# Side-chain swaps in a nanobody against a DUF4258 protein

Our target was a DUF4258 domain-containing protein from Selenomonas, possibly a single domain of it. The site took in an exposed strand, the loops around it and the acidic start of the chain.

Target sequence: MEIEDIRKVYADHGMKIVGHAERRMRERHIELYEIRDAILHGEIIEARYDEEPRPRYLILKAAKGCAPLHVILGVDWRTVDVITAYRPNPQKWDSTFRYRRD

Starting nanobody: EVQLVESGGGVVQPGRSLRLSCAASGFTFSRAVMHWVRQAPGKGLEWIGNIRGGGYTHYNPSLKSLVTISRDDSTNTLYLQMNSLRAEDTAIYYCARTPPYVTPGNRGYFDSWGKGTLVTVSS

Co-folded model of the target and the binder:
Amino acid sequence: MEIEDIRKVYADHGMKIVGHAERRMRERHIELYEIRDAILHGEIIEARYDEEPRPRYLILKAAKGCAPLHVILGVDWRTVDVITAYRPNPQKWDSTFRYRRD
Amino acid sequence: EVQLVESGGGVVQPGRSLRLSCAASGFTFSRAVMHWVRQAPGKGLEWIGNIRGGGYTHYNPSLKSLVTISRDDSTNTLYLQMNSLRAEDTAIYYCARTPPYVTPGNRGYFDSWGKGTLVTVSS
């Protein structure tokens, strides 16, 4: 899927925050509006099409002067599952938070 | 082993229609993002379009009115329907697969290609 397809599924069906993701968001002080903002204004930086039960997408939301956010979504034509969310670690990610450091 | 095999090419008269097939094996076809790409003699590669899981398509805007991409997940087959063929549609036509794991480093890269099938539009 492209990001615009994900946004359409979200508009039609909303999102489901799975129990693991809810716990991670609470521990990491990530609010629901930040997830919504990432879906509506972020970009897909990784995609894993072979994941069960549905493909997974890593969404980056970054803006000048704002802390970056990574959100992993499981998406099909009826479902947007929030799998996890985190603030990307600059030791694991480059300065754009798009490329993994080796 | 991933294999992609195109078929259905040949010599056709201008104005005719042609349907190309791509038989796929060695991967979960229903999950794959599949593409058609062509190369006219002496030209670079031209992306035609793709089809994603669920049957959603995206086309090169310059070709959108001329082509239709479809898939049959029960037979692992990708299709390209071309209508109102012209001499400039003469090319080798390839099917290709997006990598199952896409990163910014490999965006726009296809990890598997078929050998291609030649379409010659000639009167």
């Amino acid at each position: 899927m492209e990001i615009e397809d994900i946004r359409k599924v979200y508009a039609d069906h909303g999102m489901k925050i799975v129990g693991h993701a809810e716990r991670r968001m609470r521990e990491r002080h990530i609010e629901l509006y930040e997830i919504r903002d990432a879906i509506l204004h972020g970009e897909i930086i990784e995609a894993r099409y072979d994941e069960e039960p549905r493909p997974r997408y890593l969404i980056l939301k970054a803006a000048k002067g704002c802390a970056p956010l990574h959100v992993i979504l499981g998406v099909d034509w009826r479902t947007v599952d929030v799998i996890t969310a985190y603030r990307p670690n600059p030791q694991k990610w480059d300065s754009t938070f798009r490329y993994r450091r080796d | 082993e991933v294999q992609l095999v195109e078929s259905g090419g040949g010599v056709v008269q201008p104005g005719r229609s042609l349907r190309l097939s791509c038989a796929a094996s060695g991967f979960t076809f229903s999950r794959a993002v599949m593409h058609w790409v062509r190369q006219a003699p002496g030209k670079g590669l031209e992306w035609i379009g793709n089809i994603r899981g669920g049957g959603y398509t995206h086309y090169n805007p310059s070709l959108k009115s001329l082509v239709t991409i479809s898939r049959d997940d029960s037979t692992n087959t990708l299709y390209l329907q071309m209508n109102s063929l012209r001499a400039e549609d003469t090319a080798i036509y390839y099917c290709a697969r997006t990598p199952p794991y896409v990163t910014p480093g490999n965006r726009g890269y296809f990890d598997s290609w078929g050998k291609g099938t030649l379409v010659t539009v000639s009167s």

Every structure and every change in binding you will meet here was predicted, and none was measured. Residues are numbered sequentially along each chain, without an antibody scheme.

At the start, the binder's CDR3 loop lay along target residues I45 to Y49. In CDR1, binder R31 formed a salt bridge with target E52, and in CDR2, binder R52 paired with target E2 and D5. Each design was made from the best one so far, the incumbent, and compared with it.

## R to N at position 107

We began in CDR3, where binder R107 formed a salt bridge with target E2 and was swapped for asparagine. The predicted effect on affinity was strongly detrimental, and the incumbent stayed. The variant could not be placed reliably on the target. A short, neutral amide presumably lacked arginine's reach and charge.

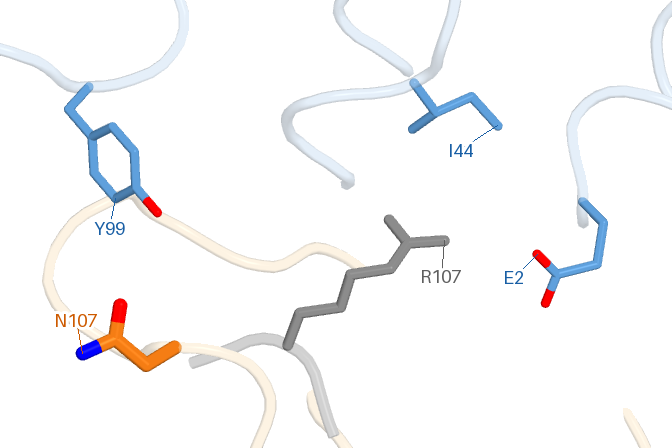
R to N at position 107, overlaid on the incumbent's pose, with the old side chain gray, the new one orange and target E2, I44 and Y99 blue. Each close-up shows one of several predicted models, with close polar atoms joined by dashes; some don't hold up in repeat predictions, and the text doesn't count them.

## Y to I at position 101

Binder Y101 lay against target E46 and R48 and hydrogen-bonded to both. Had this swap to isoleucine been adopted, the target would have been held far more weakly, by prediction. No dependable pose emerged. Isoleucine has neither a flat ring nor a hydroxyl, and either loss might have mattered.

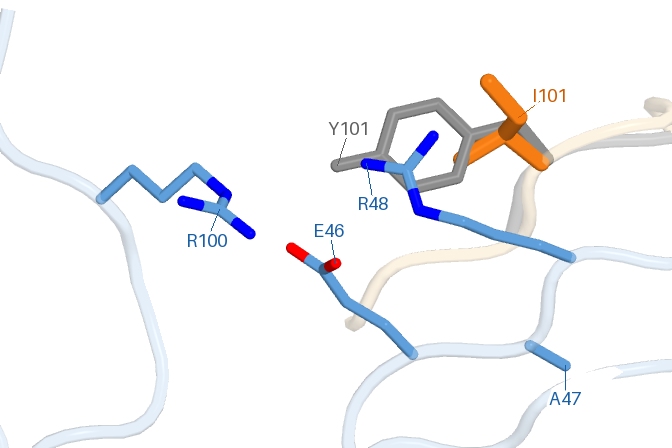
Y to I at position 101, with target E46, A47, R48 and R100.

## P to E at position 100

Next, glutamate replaced binder P100, whose backbone hydrogen-bonded to that of target Y49. Under this variant, interaction was predicted to be heavily disfavoured, so proline stayed. The new contacts were uncertain. Any residue can offer a backbone carbonyl, but proline's rigidity may have kept this one aimed at the target.

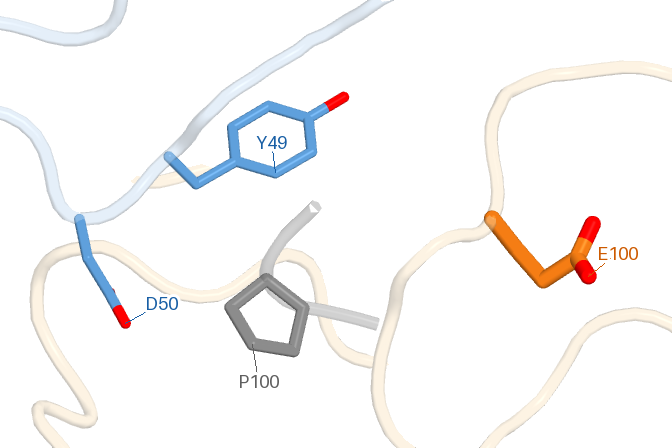
P to E at position 100, overlaid on the incumbent's pose, with target Y49 and D50.

## V to Y at position 102

Binder V102 shared a backbone hydrogen bond with target A47 and rested against target Y49. The swap to tyrosine was a large loss for predicted binding and was dropped. The complex was poorly defined; perhaps a ring could not fit where the two backbones ran so close.

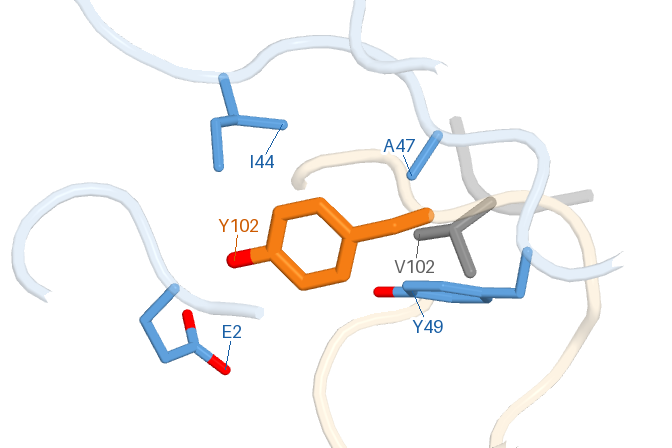
V to Y at position 102, with target E2, I44, A47 and Y49.

## V to Y at position 33 and P to Y at position 99

Here tyrosines replaced binder V33, which leaned on target Y49, and binder P99, which only grazed it. Following these swaps, computed binding was greatly reduced, and neither was kept. No trustworthy arrangement was found. Crowding around target Y49 was plausible, though neither swap could be blamed alone.

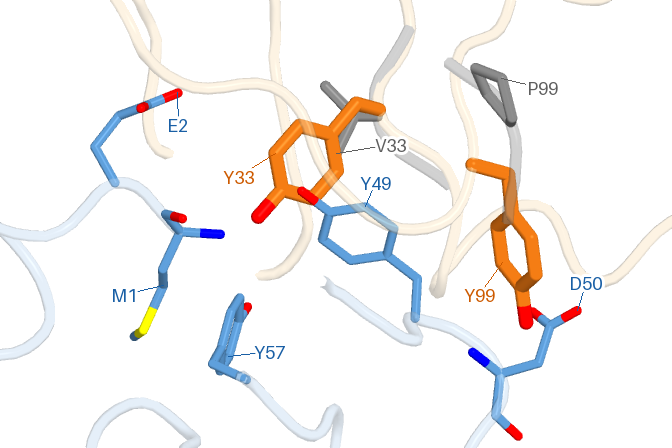
V to Y at position 33 and P to Y at position 99, overlaid on the incumbent's pose, with target E2, Y49 and D50.

## Y to R at position 101

This design put arginine where binder Y101 met target E46 and R48. Per the model, it probably lowered affinity a great deal, and tyrosine stayed. Its placement was unresolved. A positive charge might have suited target E46, but could also have repelled target R48.

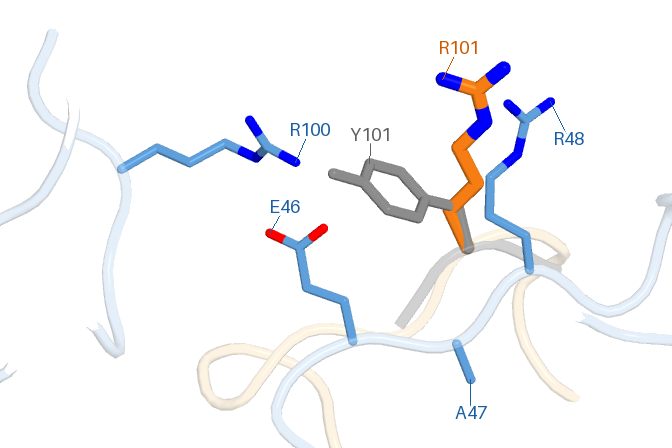
Y to R at position 101, with target E46, A47, R48 and R100.

## P to D at position 100

Aspartate then replaced binder P100, the backbone partner of target Y49. The expected effect on affinity was severely detrimental, leaving the incumbent in place. There were no reliable contacts to read. As with glutamate, the swap may have loosened the loop while bringing an acid near target D50.

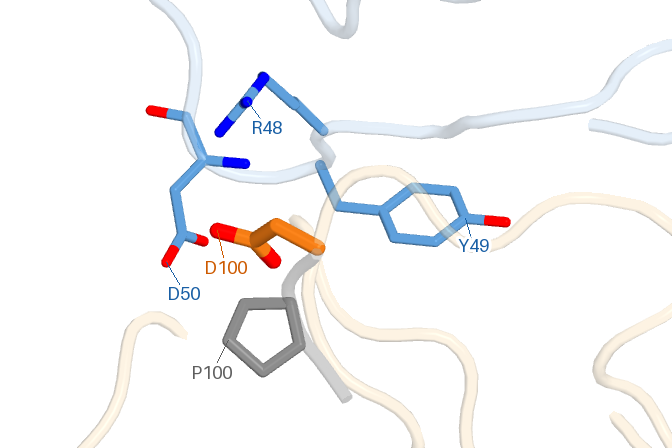
P to D at position 100, overlaid on the incumbent's pose, with target R48, Y49 and D50.

## P to Y at position 100

The same binder proline, bonded to the backbone of target Y49, became tyrosine. Had we adopted it, the model suggested, the target would have been held more weakly. The pose was again doubtful, but the setback was smaller than with the acids, perhaps because tyrosine gave up rigidity without adding negative charge.

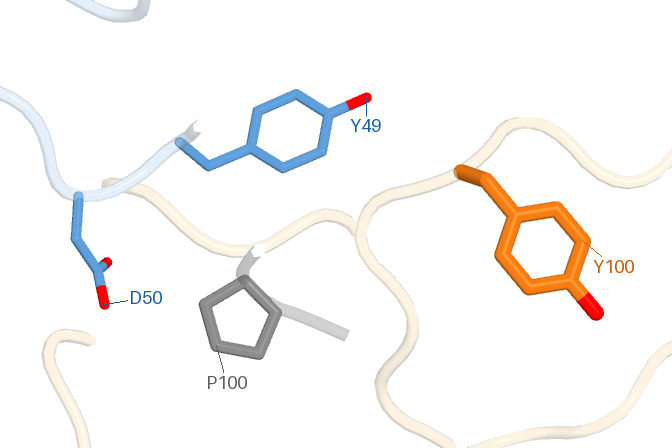
P to Y at position 100, overlaid on the incumbent's pose, with target Y49 and D50.

## R to W at position 107

Binder R107, paired with target E2, was swapped for tryptophan. Under this variant, the modelled interaction was strongly disfavoured, and arginine remained. No convincing complex resulted. Bulk apparently could not stand in for a flexible, positively charged side chain.

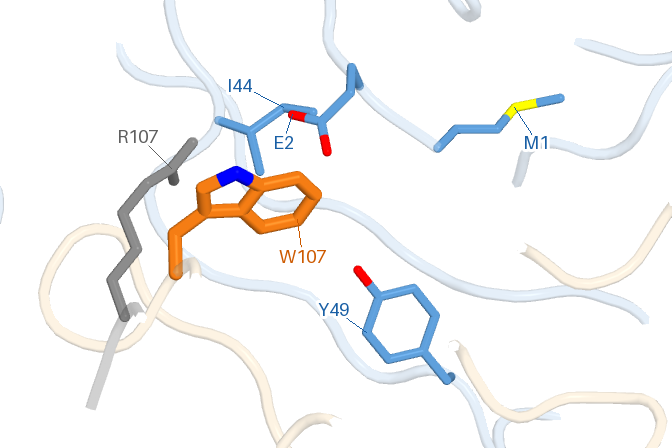
R to W at position 107, overlaid on the incumbent's pose, with target M1, E2, I44 and Y49.

## Y to S at position 101 and G to Y at position 105

Serine replaced binder Y101, which covered target E46 and R48, and tyrosine replaced binder G105, which brushed target Y99. The pair was a heavy loss for computed binding and was set aside. The geometry was uncertain. Losing the ring at 101 could have been enough, so we learned little about 105.

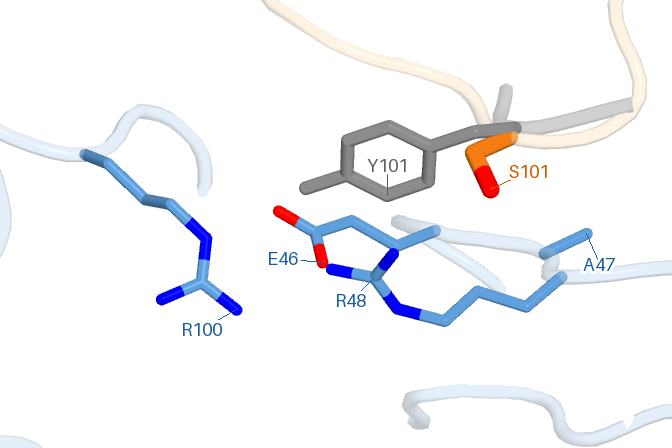
Y to S at position 101, overlaid on the incumbent's pose, with target E46 and R48.

## P to I at position 104

Binder P104, nestled against target I45, R98 and Y99, became isoleucine. Following this swap, predicted binding was enhanced, and the design became the incumbent.

Binder I104 kept that packing and added a backbone hydrogen bond with target I45, while binder R107 gained a hydrogen bond to the backbone of target I44. Remember that proline has no backbone NH to donate. Supplying one probably extended the pairing between CDR3 and the target strand.

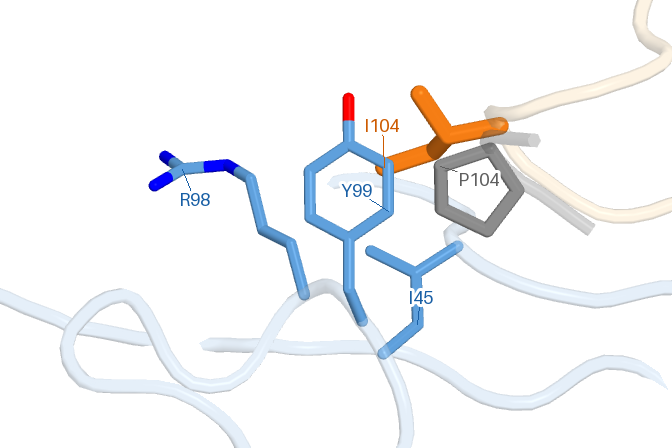
P to I at position 104, with target I45, R98 and Y99.

## Y to H at position 56 and Y to W at position 101

In the new incumbent, binder Y56 touched and hydrogen-bonded to target D5. Binder Y101 lay on target E46 and R48, hydrogen-bonding to E46. Per the model, swapping them for histidine and tryptophan probably lowered affinity sharply, so both tyrosines stayed. With no settled pose, I can only suggest that tryptophan was too large; histidine might also have contributed.

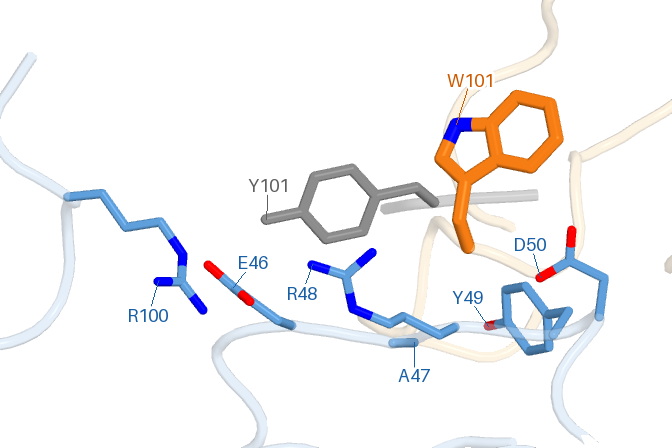
Y to W at position 101, overlaid on the incumbent's pose, with target E46, R48 and Y49.

## Y to D at position 101 and R to D at position 107

Aspartates replaced binder Y101, on target E46 and R48, and binder R107, now bonded to the backbone of target I44. The computed effect on affinity was highly detrimental, and the incumbent held. The binding mode was unclear. Together, the swaps probably removed useful contacts and added negative charge against an already acidic surface.

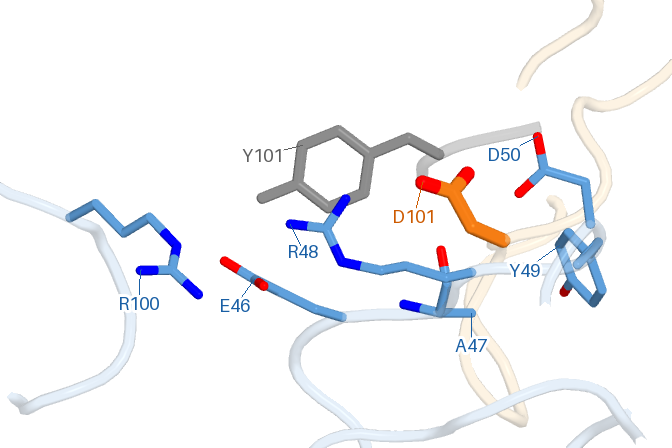
Y to D at position 101, overlaid on the incumbent's pose, with target E46, R48 and D50.

## V to P at position 33

In CDR1, binder V33 sat against target Y49 and was swapped for proline. With this swap adopted, the target was expected to be held more tightly. The design became the incumbent, carrying P33 and I104.

Proline still touched target Y49, and binder R31 now also rested on target P55. The compact, rigid ring may have shaped CDR1 to fit the surface more closely.

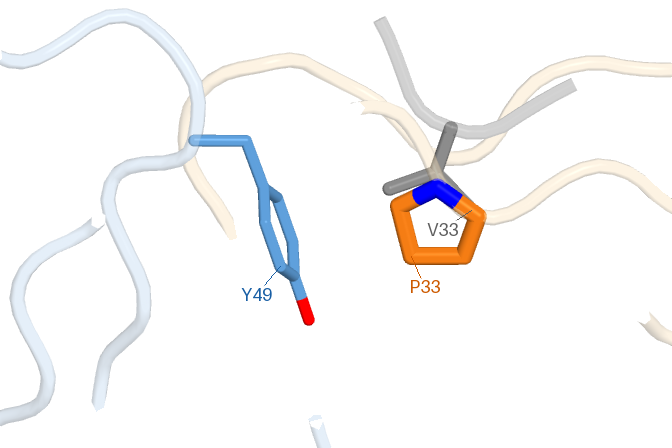
V to P at position 33, with target Y49.

## Y to F at position 101 and V to L at position 102

Phenylalanine replaced binder Y101, which hydrogen-bonded to target E46, and leucine replaced binder V102, which met target A47 and Y49. Under this variant, interaction was predicted to be greatly disfavoured, and neither swap was retained. Even these conservative changes left no credible pose. The missing hydroxyl, the longer side chain at 102, or both could have been responsible.

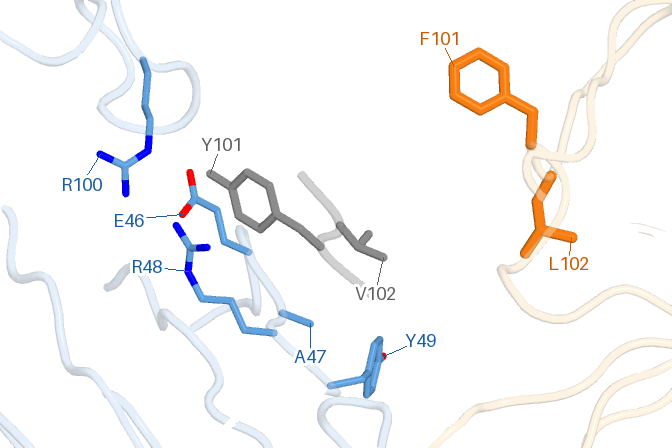
Y to F at position 101 and V to L at position 102, overlaid on the incumbent's pose, with target E46, A47, R48 and Y49.

## Y to D at position 101

This time the only change was aspartate for binder Y101, the partner of target E46 and R48. It was a major loss for modelled binding and was discarded. Its contacts could not be assigned. A short acid likely lost the ring's packing and repelled target E46.

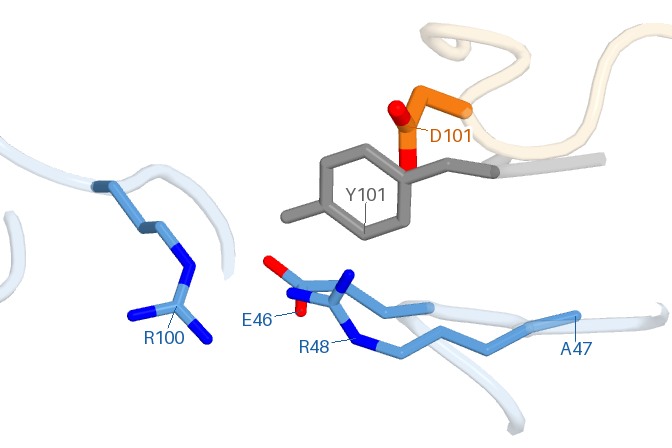
Y to D at position 101, overlaid on the incumbent's pose, with target E46 and R48.

## P to L at position 33

Binder P33, against target Y49, became leucine. Following this swap, predicted binding was much reduced, so proline stayed.

Leucine still reached target Y49, and binder I104 gained packing with target R98. However, binder R31 lost its packing with target P55, as did binder R52 with target E2. Being larger than valine or proline, leucine may have displaced its neighbours, though these shifts hardly explained so large a drop.

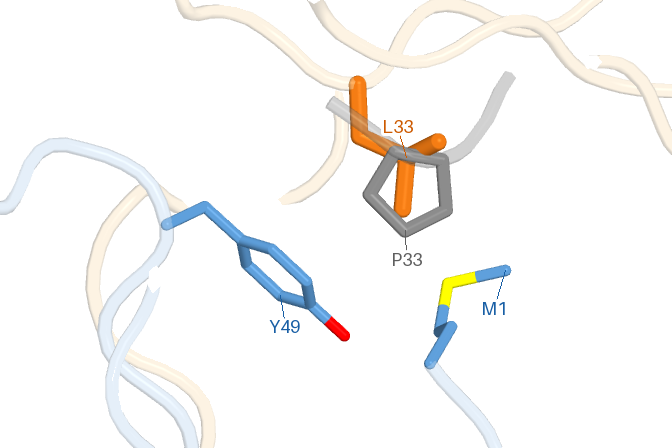
P to L at position 33, with target M1 and Y49.

## G to R at position 105

Arginine replaced binder G105, which had only glancing contact with target Y99. Per the model, this probably left affinity about the same, and glycine was kept.

Binder R105 lay on target Y99 and hydrogen-bonded to the backbone of target R100. Binder I104 gained packing with target R98, while binder T98 lost it with target Y49. That loss, and the cost of ordering a long side chain, may have offset the new contacts.

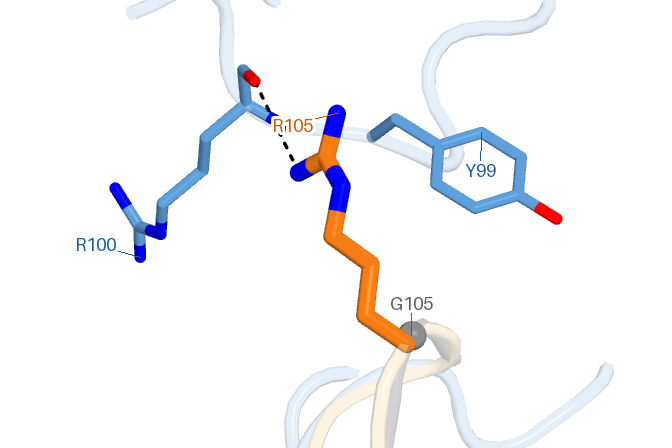
G to R at position 105, with target Y99 and R100.

## R to Y at position 52 and Y to F at position 56

In CDR2, binder R52 touched target M1 and E2 and formed salt bridges with E2 and D5, while binder Y56 lay against target M1, D5 and K8. They became tyrosine and phenylalanine, respectively. The predicted effect on affinity was beneficial, and both swaps were carried forward.

Binder Y52 packed against target M1, E2 and Y49 and hydrogen-bonded to E2. Binder F56 met target M1, D5 and W77. Nearby, binder H58 gained packing with target E2 and E4 and a hydrogen bond to target D5. Broader packing and new hydrogen bonds seemingly outweighed the lost salt bridges, although neither swap was tested alone.

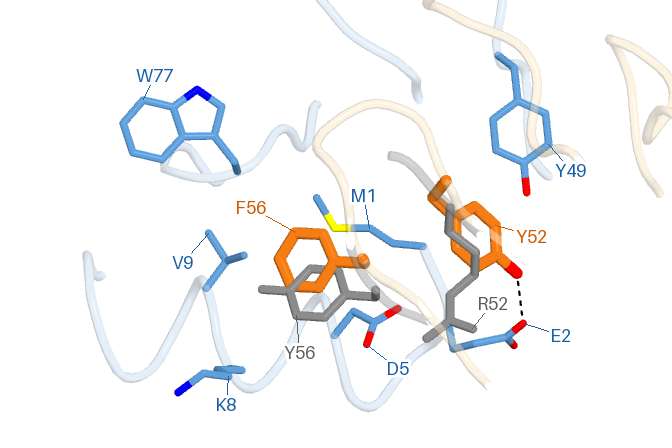
R to Y at position 52 and Y to F at position 56, with target M1, E2, D5, Y49 and W77.

## What the target wanted from a binder

That design, carrying P33, Y52, F56 and I104, was the best overall, with predicted binding far better than at the start and a confidently modelled interface.

Final nanobody: EVQLVESGGGVVQPGRSLRLSCAASGFTFSRAPMHWVRQAPGKGLEWIGNIYGGGFTHYNPSLKSLVTISRDDSTNTLYLQMNSLRAEDTAIYYCARTPPYVTIGNRGYFDSWGKGTLVTVSS

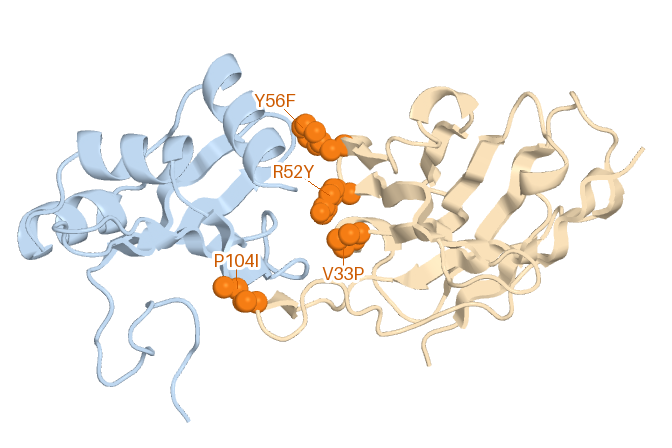
The final complex, with the target pale blue, the binder pale orange and the side chains that differ from the start as orange spheres.

The predictions favoured a CDR3 that paired backbone to backbone with the target, joining binder P100, V102 and I104 to target Y49, A47 and I45. They preferred rigid proline at 100, compact valine at 102 and a hydrophobic residue with a free backbone NH at 104. Tyrosine at 101, lying on target E46 and R48, and arginine at 107 outperformed every replacement tried.

Outside CDR3, they favoured a compact proline at binder position 33 against target Y49, and the aromatic pair Y52 and F56, supported by binder H58, over the start of the target chain. They argued against bulk at 33 or 102 and acids at 100 or 101. And as position 105 showed us, extra contacts did not always mean tighter predicted binding.